Q: The target is a MIP18 family-like domain-containing protein from unclassified Candidatus Omnitrophota.

Target sequence: MGTQLTREDVIAVAKQCFDPEIPVNIWDLGLIYDIDIPSGSDDVHIKMSLTSKACPAAQQIPEMLRSKLKVSGKTREIKIDLVFDPVWTPERISAEGKKKLGLLEE

Starting nanobody binder, numbered sequentially along the chain: QVQLQESGGGLVQPGGSLRLSCAASGSIVSNSTMGWYRQAPGKQRELVAAIISARALLYADSVKGRFTISRDNAKNTVYLQMNSLKPEDTAVYYCTALDWETGEKYWGQGTQVTVSS

Structure prediction before any mutation:
């Protein structure tokens, strides 16, 4: 039995998943709203959003995240809730994401 | 290389409106973060508005509800509609583009906006 997947492990995987329109990973975009990993469980529950409900390419992001987490070999069940309340706004972008997008003064 | 040309600045009375335009050479607008910065005399340059995508727009708190950034990819042009202008909006306004592929940031020469009675 391997080690339970940690919050940091989920974040690291999310940083490998990118928005199809904005060249920033989904963690730095602020698309991950919640990560719940119950103690003593190999299950992972994630709440996330998209930059736009209407973008067909973005609708595939939850499955990309699930697939990458599954290949970690540390999880049994991954439940991803795609939510649009609250609606995502660019204010959720991290400082690192803002720097990559040229939104910080240097 | 990329050149940015601002236009539309001028003198306007408080409560008035102006529309700034930024024409870019090449097809950079759709693959970059486009933005407007301003610098008033004796003050640091500040971000006014940025457009990352059609649905990802940022505004400084001081201009929210009064200014609107937009872009026309076919014309390779970015706009800043400025309504309900105040004397505090007086500044040189600069168009910017950050090319996502190269990481290079480009600046226009600036256009003066003066809001005065």
């Amino acid at each position: 039995m391997g080690t339970q997947l940690t919050r940091e492990d989920v974040i690291a995987v999310a940083k490998q998943c990118f928005d199809p329109e904005i060249p920033v990973n989904i963690w730095d975009l602020g698309l991950i709203y919640d990560i719940d990993i119950p103690s003593g469980s190999d299950d992972v529950h994630i709440k996330m959003s998209l930059t736009s409900k209407a973008c067909p390419a973005a609708q595939q992001i939850p499955e990309m995240l699930r697939s990458k987490l599954k290949v970690s070999g540390k999880t049994r069940e991954i439940k991803i809730d795609l939510v649009f309340d609250p609606v995502w706004t660019p204010e959720r972008i991290s400082a690192e994401g803002k720097k990559k997008l040229g939104l910080l003064e240097e | 290389q990329v050149q940015l040309q601002e236009s539309g600045g001028g003198l306007v009375q408080p409560g008035g409106s102006l529309r700034l335009s930024c024409a870019a050479s090449g097809s950079i607008v759709s693959n970059s973060t486009m933005g407007w910065y301003r610098q008033a005399p004796g003050k640091q340059r500040e971000l006014v508005a940025a457009i990352i995508s059609a649905r990802a727009l940022l505004y400084a708190d001081s201009v929210k509800g009064r200014f609107t950034i937009s872009r026309d990819n076919a014309k390779n042009t970015v706009y800043l509609q400025m309504n309900s202008l105040k004397p505090e909006d007086t500044a040189v306004y600069y168009c910017t583009a950050l090319d996502w592929e190269t990481g290079e940031k480009y600046w226009g020469q600036g256009t003066q906006v003066t809001v005065s009675s």

A: Every structure here is a computed model of target and binder, and every outcome is a prediction from those models rather than a measurement.

Q: S53D in the binder's CDR2: good idea or bad idea for binding?

A: Bad idea; predicted binding drops. S53 only grazes the target's I22, and with aspartate the complex has no reliable pose. A negative charge may be unwelcome beside the hydrophobic I22 and its acidic neighbour E21. The starting design remains the baseline.

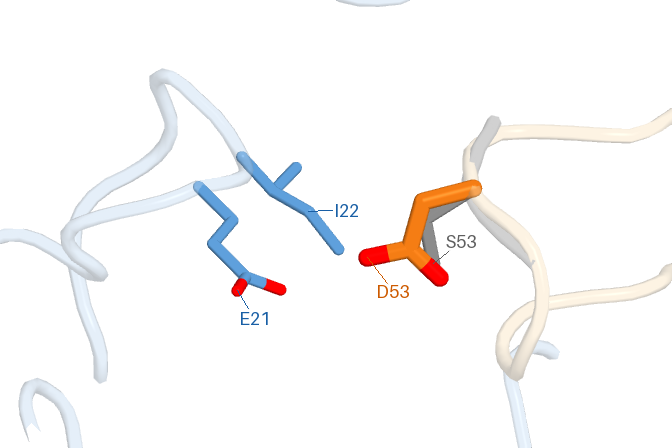
S53D near the target's E21 and I22, with the old side chain gray, the new one orange and target residues blue. Each close-up shows one of several predicted models, with close polar atoms joined by dashes; the description keeps to bonds found in a majority of the models.

Q: Does T33M, in CDR1, make the binder bind the target better?

A: No, it is predicted to bind worse. T33 hydrogen-bonds to the backbone of the target's L101. Methionine is longer and has no hydroxyl to make that bond, which may be why its model finds no convincing pose.

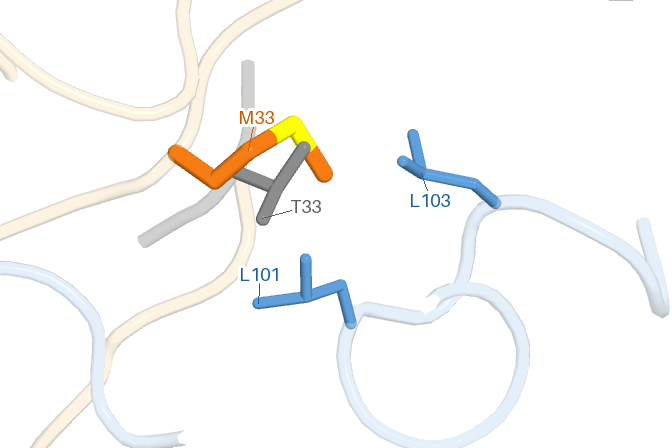
T33M beside the target's L101 and L103.

Q: Is I52F, in CDR2, favourable or unfavourable for binding?

A: Unfavourable, by prediction. I52 nestles against a hydrophobic patch formed by the target's I22, L101 and L103. With phenylalanine, the binder's placement becomes uncertain. The ring is suitably nonpolar, so its size or flat shape is the likely trouble.

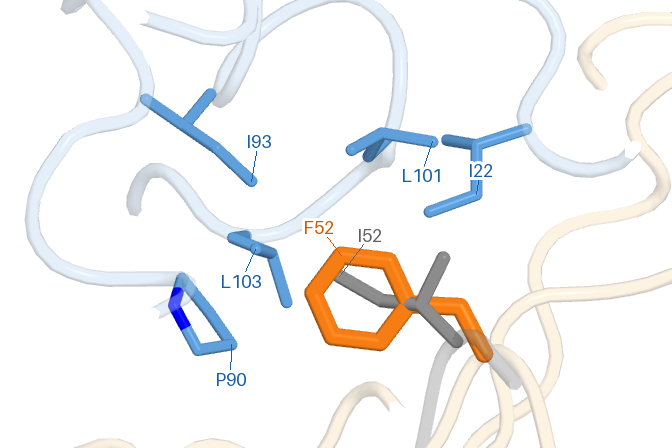
I52F among the target's I22, P90, I93, L101 and L103.

Q: Is the L58E candidate a stronger or weaker binder than the baseline?

A: Weaker, as modelled. L58, in CDR2, lies against the target's helical P90 and E91 and its loop residue L103. Glutamate yields no dependable pose, plausibly because it gives up hydrophobic packing and brings a negative charge close to E91.

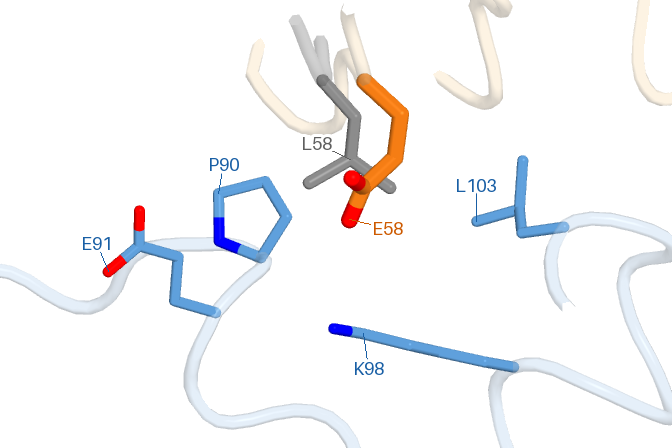
L58E with the target's P90, E91, K98 and L103.

Q: Could L58F boost binding?

A: No, predicted binding stays about level. Phenylalanine keeps leucine's contacts with the target's P90 and E91 but loses L103. Meanwhile, in the binder's framework, L47 picks up L103 and Y37 hydrogen-bonds to the backbone of the target's L104. These gains may offset the loss, and the baseline keeps leucine.

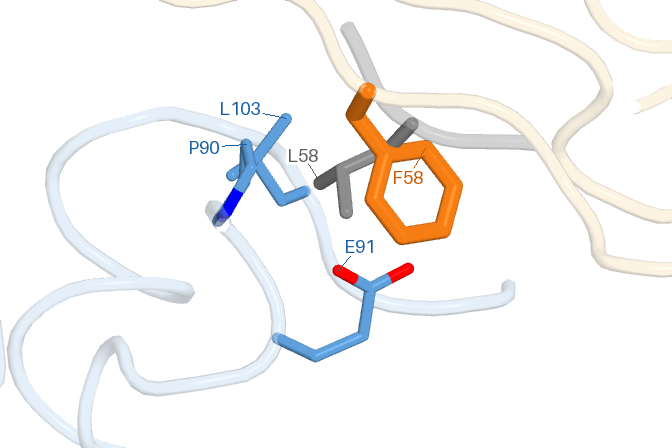
L58F next to the target's P90, E91 and L103.

Q: Does I52W improve binding to the target?

A: No, it makes predicted binding far worse. Isoleucine's packing against the target's I22, L101 and L103 gives way to a complex that cannot be modelled with confidence. Tryptophan is bulkier than phenylalanine and fares worse, suggesting that room here is limited.

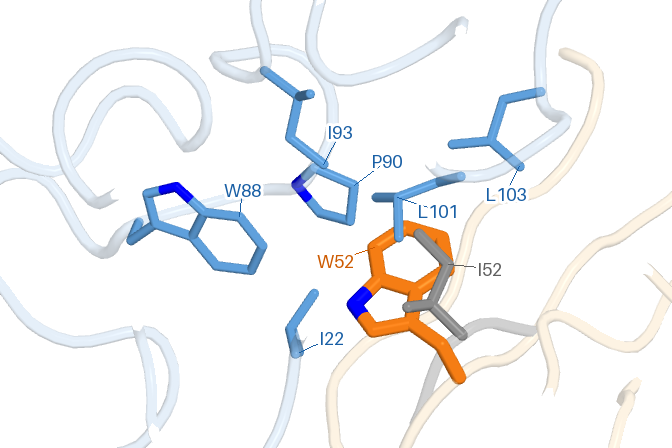
I52W amid the target's I22, W88, P90, I93, L101 and L103.

Q: And I52E: good idea or bad idea?

A: Bad idea; predicted affinity falls sharply, again with no trustworthy pose. Glutamate is much slimmer than tryptophan, so bulk is an unlikely cause. More probably, shielding a charge from water against the target's I22, L101 and L103 costs too much.

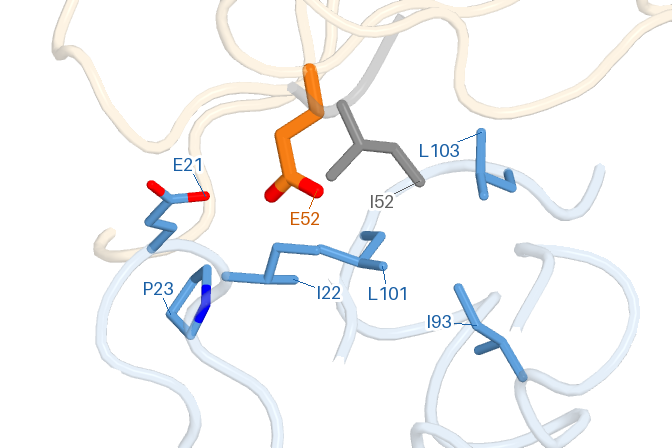
I52E, laid onto the earlier design's pose, with the target's E21, I22, P23, I93, L101 and L103.

Q: Does S53T make the binder bind better?

A: Yes, predicted binding goes up. Serine only brushes the target's I22, whereas threonine packs against it. The added methyl group seems to supply nonpolar contact without the charge that aspartate brings. This candidate becomes the baseline.

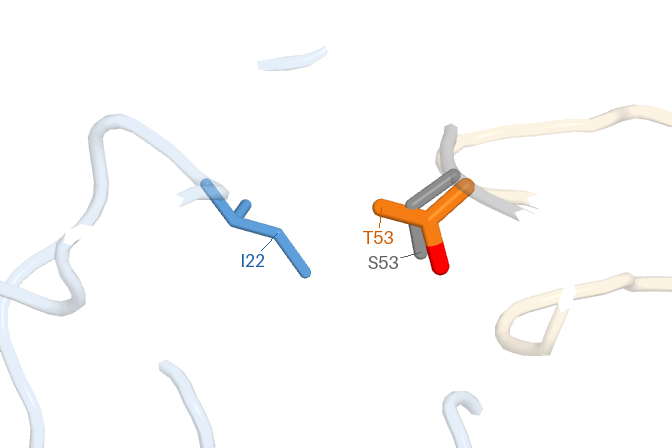
S53T beside the target's I22.

Q: State whether A50Y, in CDR2, is favourable or unfavourable for binding.

A: Unfavourable in the prediction. Alanine hardly reaches the target's L103, while tyrosine packs against it and hydrogen-bonds to the backbone of G102. The binder's R55 also gains packing against the target's S52.

However, the binder's K105 loses its own hydrogen bond to G102, and the target's E91 loses both its packing with the binder's L58 and its salt bridge with K64. The large ring appears to win local contacts at the expense of the wider interface.

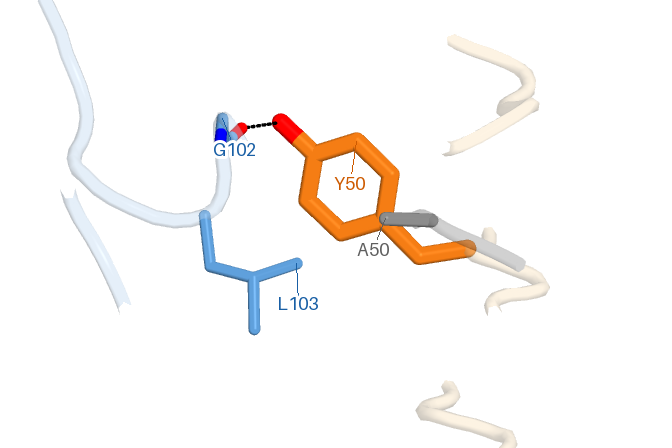
A50Y with the target's G102 and L103.

Q: Is the L57N candidate, changed in CDR2, stronger or weaker than the baseline?

A: Weaker, according to the model. Leucine and asparagine both just skim the target's P90, so the contacts do not explain the drop. L57 stays.

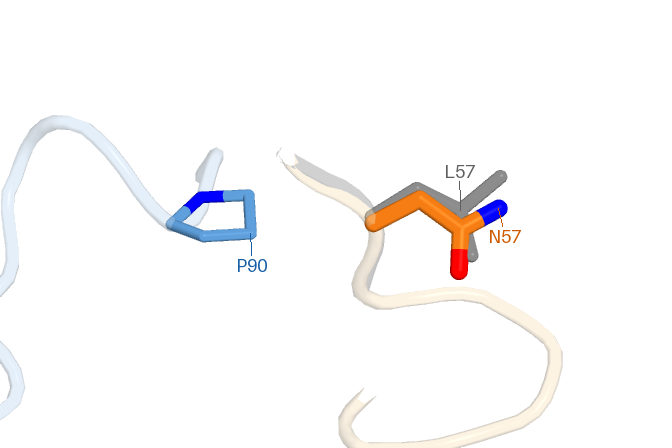
L57N near the target's P90.

Q: Could L98F, in CDR3, boost the binder's affinity?

A: Yes, a boost is predicted. Both side chains rest against the target's L101 and G102, where a helix gives way to a loop. Glycine has no side chain, so a broad, flat ring may cover the backbone there more fully. The binder's R55 also gains packing against the target's S52. The baseline now carries S53T and L98F.

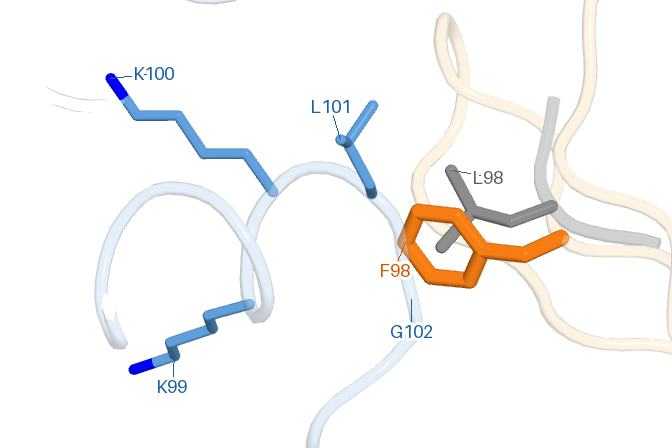
L98F alongside the target's K99, K100, L101 and G102.

Q: Does E104V, also in CDR3, improve binding?

A: No, it is predicted to be roughly neutral. Neither glutamate nor valine makes lasting contact with the target from this position, which fits the lack of effect. The swap is not kept.

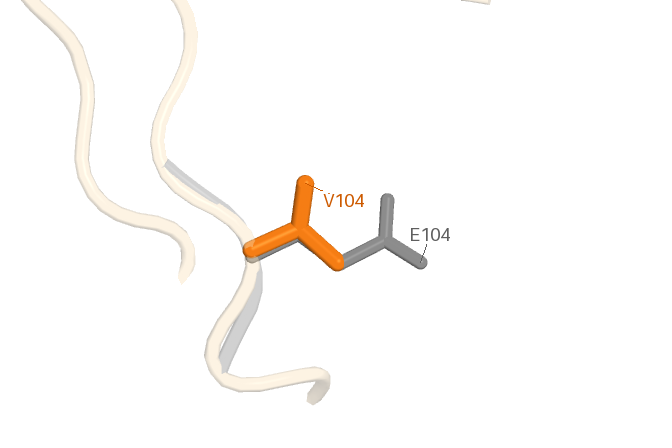
E104V, with no target residue close enough to be drawn.

Q: T33L: good idea or bad idea for binding?

A: Bad idea; modelled binding drops. In this baseline, T33 hydrogen-bonds to the backbone of the target's L101 and packs against L103. Leucine packs against both but cannot form the bond. Even a new salt bridge between the binder's R55 and the target's E21 does not make up the difference.

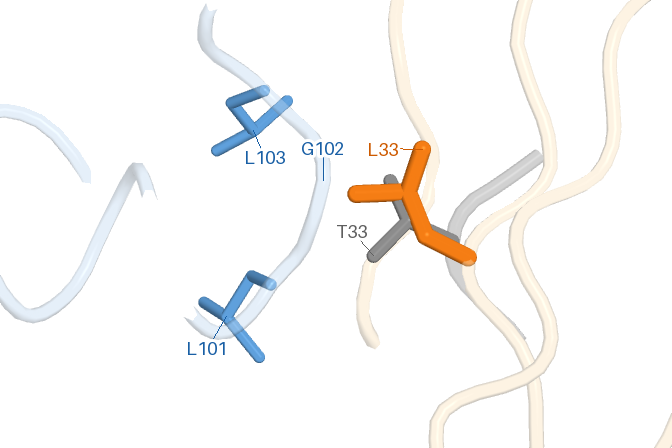
T33L beside the target's L101, G102 and L103.

Q: Does L58F make the binder bind better now that the baseline has T53 and F98?

A: No, it is expected to bind worse. Leucine touches the target's P90, E91 and L103, but phenylalanine now keeps only E91, and the framework gains seen earlier do not appear. A swap that is neutral in one background can evidently be costly in another.

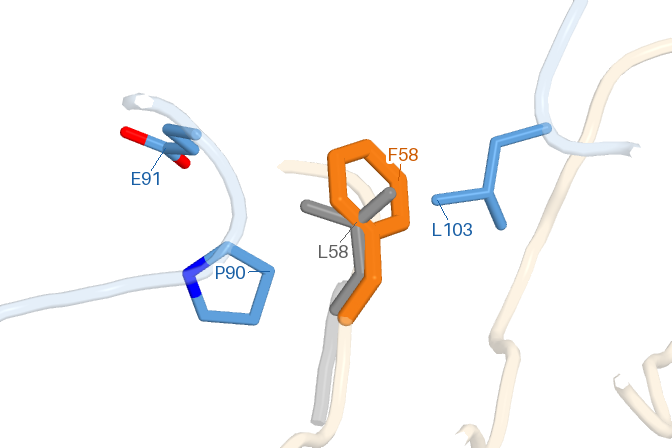
L58F with the target's P90, E91 and L103.

Q: Is W100I, in CDR3, favourable or unfavourable?

A: Strongly unfavourable, as computed. Isoleucine still meets the target's P23 and L101, just as tryptophan does, and the binder's T53 even gains a hydrogen bond to the backbone of the target's E21. The contact partners alone do not explain such a large loss. Tryptophan's wide ring probably covers far more of the proline and leucine surface.

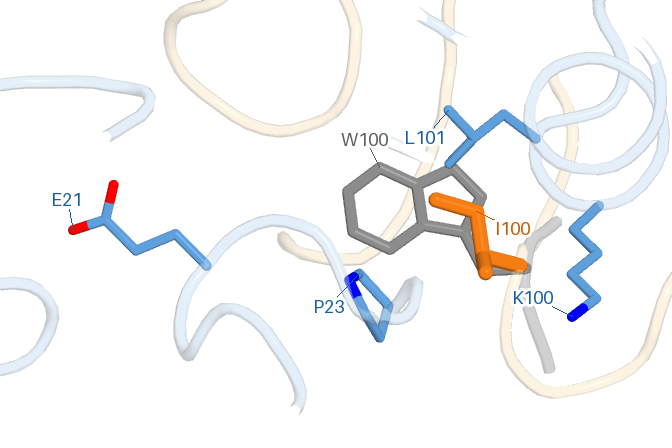
W100I among the target's E21, P23, K100 and L101.

Q: Is the L57I candidate stronger or weaker than the baseline?

A: Neither; it is predicted to be about on par. Isoleucine grazes the target's P90 as leucine does. Given the asparagine result, the position may prefer a nonpolar side chain, though the contacts do not show why. The baseline is unchanged.

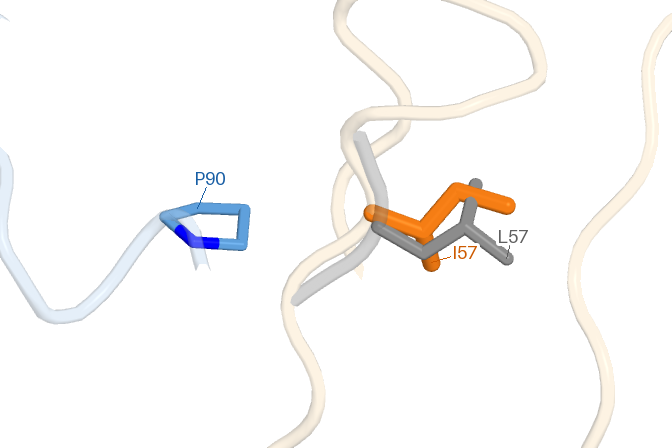
L57I near the target's P90.

Q: Could F98Q boost binding?

A: No, the model points to reduced binding. Glutamine still lies against the target's L101 and G102, but it is polar and flexible. Since phenylalanine outdoes both glutamine and leucine with the same partners, a broad nonpolar face seems to be what counts.

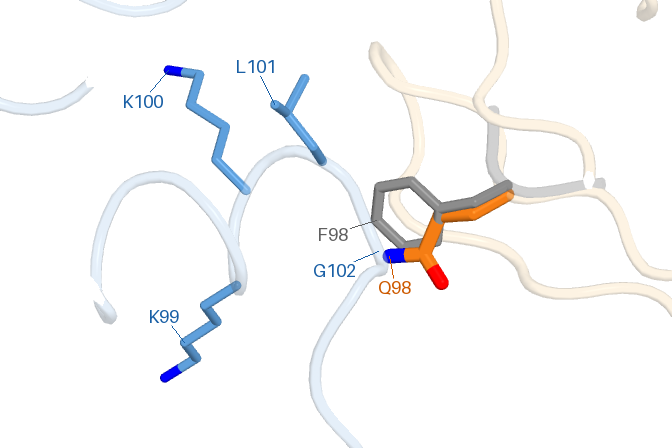
F98Q alongside the target's K99, K100, L101 and G102.

Q: Do V29G in CDR1 and R55S in CDR2, made together, improve binding?

A: Yes, the pair improves predicted binding. Position 29 has no sustained target contact as either valine or glycine. At 55, arginine packs against the target's S52, while serine only lightly touches T51, S52 and W88.

Glycine might let CDR1 relax, or serine might fit more easily than a long, charged side chain. The contacts do not settle it, and neither swap appears alone, so neither can take the credit. Both join the baseline.

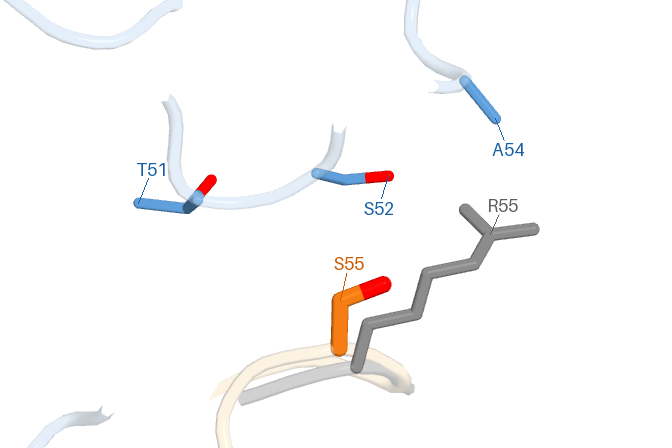
R55S near the target's T51, S52 and A54.

Q: T33V: good idea or bad idea?

A: Bad idea; predicted binding declines. Valine is nearly threonine's shape, with a methyl in place of the hydroxyl. It packs against the target's L101 and L103 but loses the hydrogen bond to the L101 backbone, and the binder's I52 loses contact with the target's P90. Methionine, leucine and valine all lack the hydroxyl and all fall short, which points to that bond as the likely reason to keep threonine.

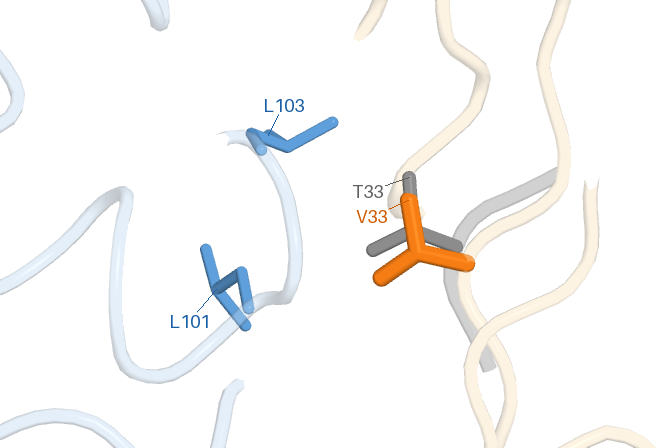
T33V beside the target's L101 and L103.

Q: Which design is best overall?

A: The baseline carrying V29G, S53T, R55S and L98F. It has a confidently modelled interface and is predicted to bind far better than the starting design.

Its sequence is: QVQLQESGGGLVQPGGSLRLSCAASGSIGSNSTMGWYRQAPGKQRELVAAIITASALLYADSVKGRFTISRDNAKNTVYLQMNSLKPEDTAVYYCTAFDWETGEKYWGQGTQVTVSS

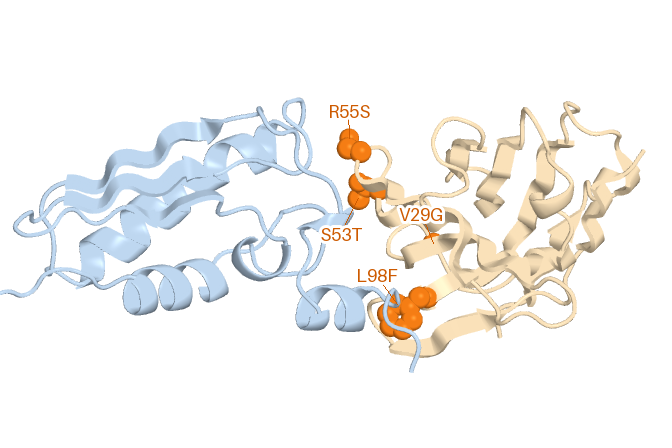
The whole final complex, with the target pale blue, the binder pale orange and the side chains that differ from the start shown as orange spheres.

Q: What does this target want from a binder?

A: The predictions favour close nonpolar packing over the target's I22, P23, P90, L101 and L103, with side chains sized for each spot. In the binder's CDR2, that means isoleucine at 52, threonine at 53 against the target's I22, and leucine at 58 across P90, E91 and L103. In CDR3 they favour aromatic rings: phenylalanine at 98 over the target's L101 and G102, and tryptophan at 100 over P23 and L101. At 33 they favour threonine, with its hydrogen bond to the target's L101 backbone. Glycine at 29 and serine at 55 are supported only as a pair.

Other contacts appear in the final model, though no swap tests them directly. The binder's A56 rests on the target's W88, K64 forms a salt bridge with the target's E91, and K105 hydrogen-bonds to the backbone of G102. The target's E105 draws salt bridges from the binder's R45 and K105 and a hydrogen bond from Y37. The binder's D61 sits near the like-charged E91, a possible weak point.

The predictions argue against acidic side chains at binder positions 52, 53 and 58, and against aromatic bulk at 50, 52 and, depending on the background, 58. They also disfavour asparagine at 57, giving up the hydroxyl at 33, and replacing the rings at 98 and, especially, 100.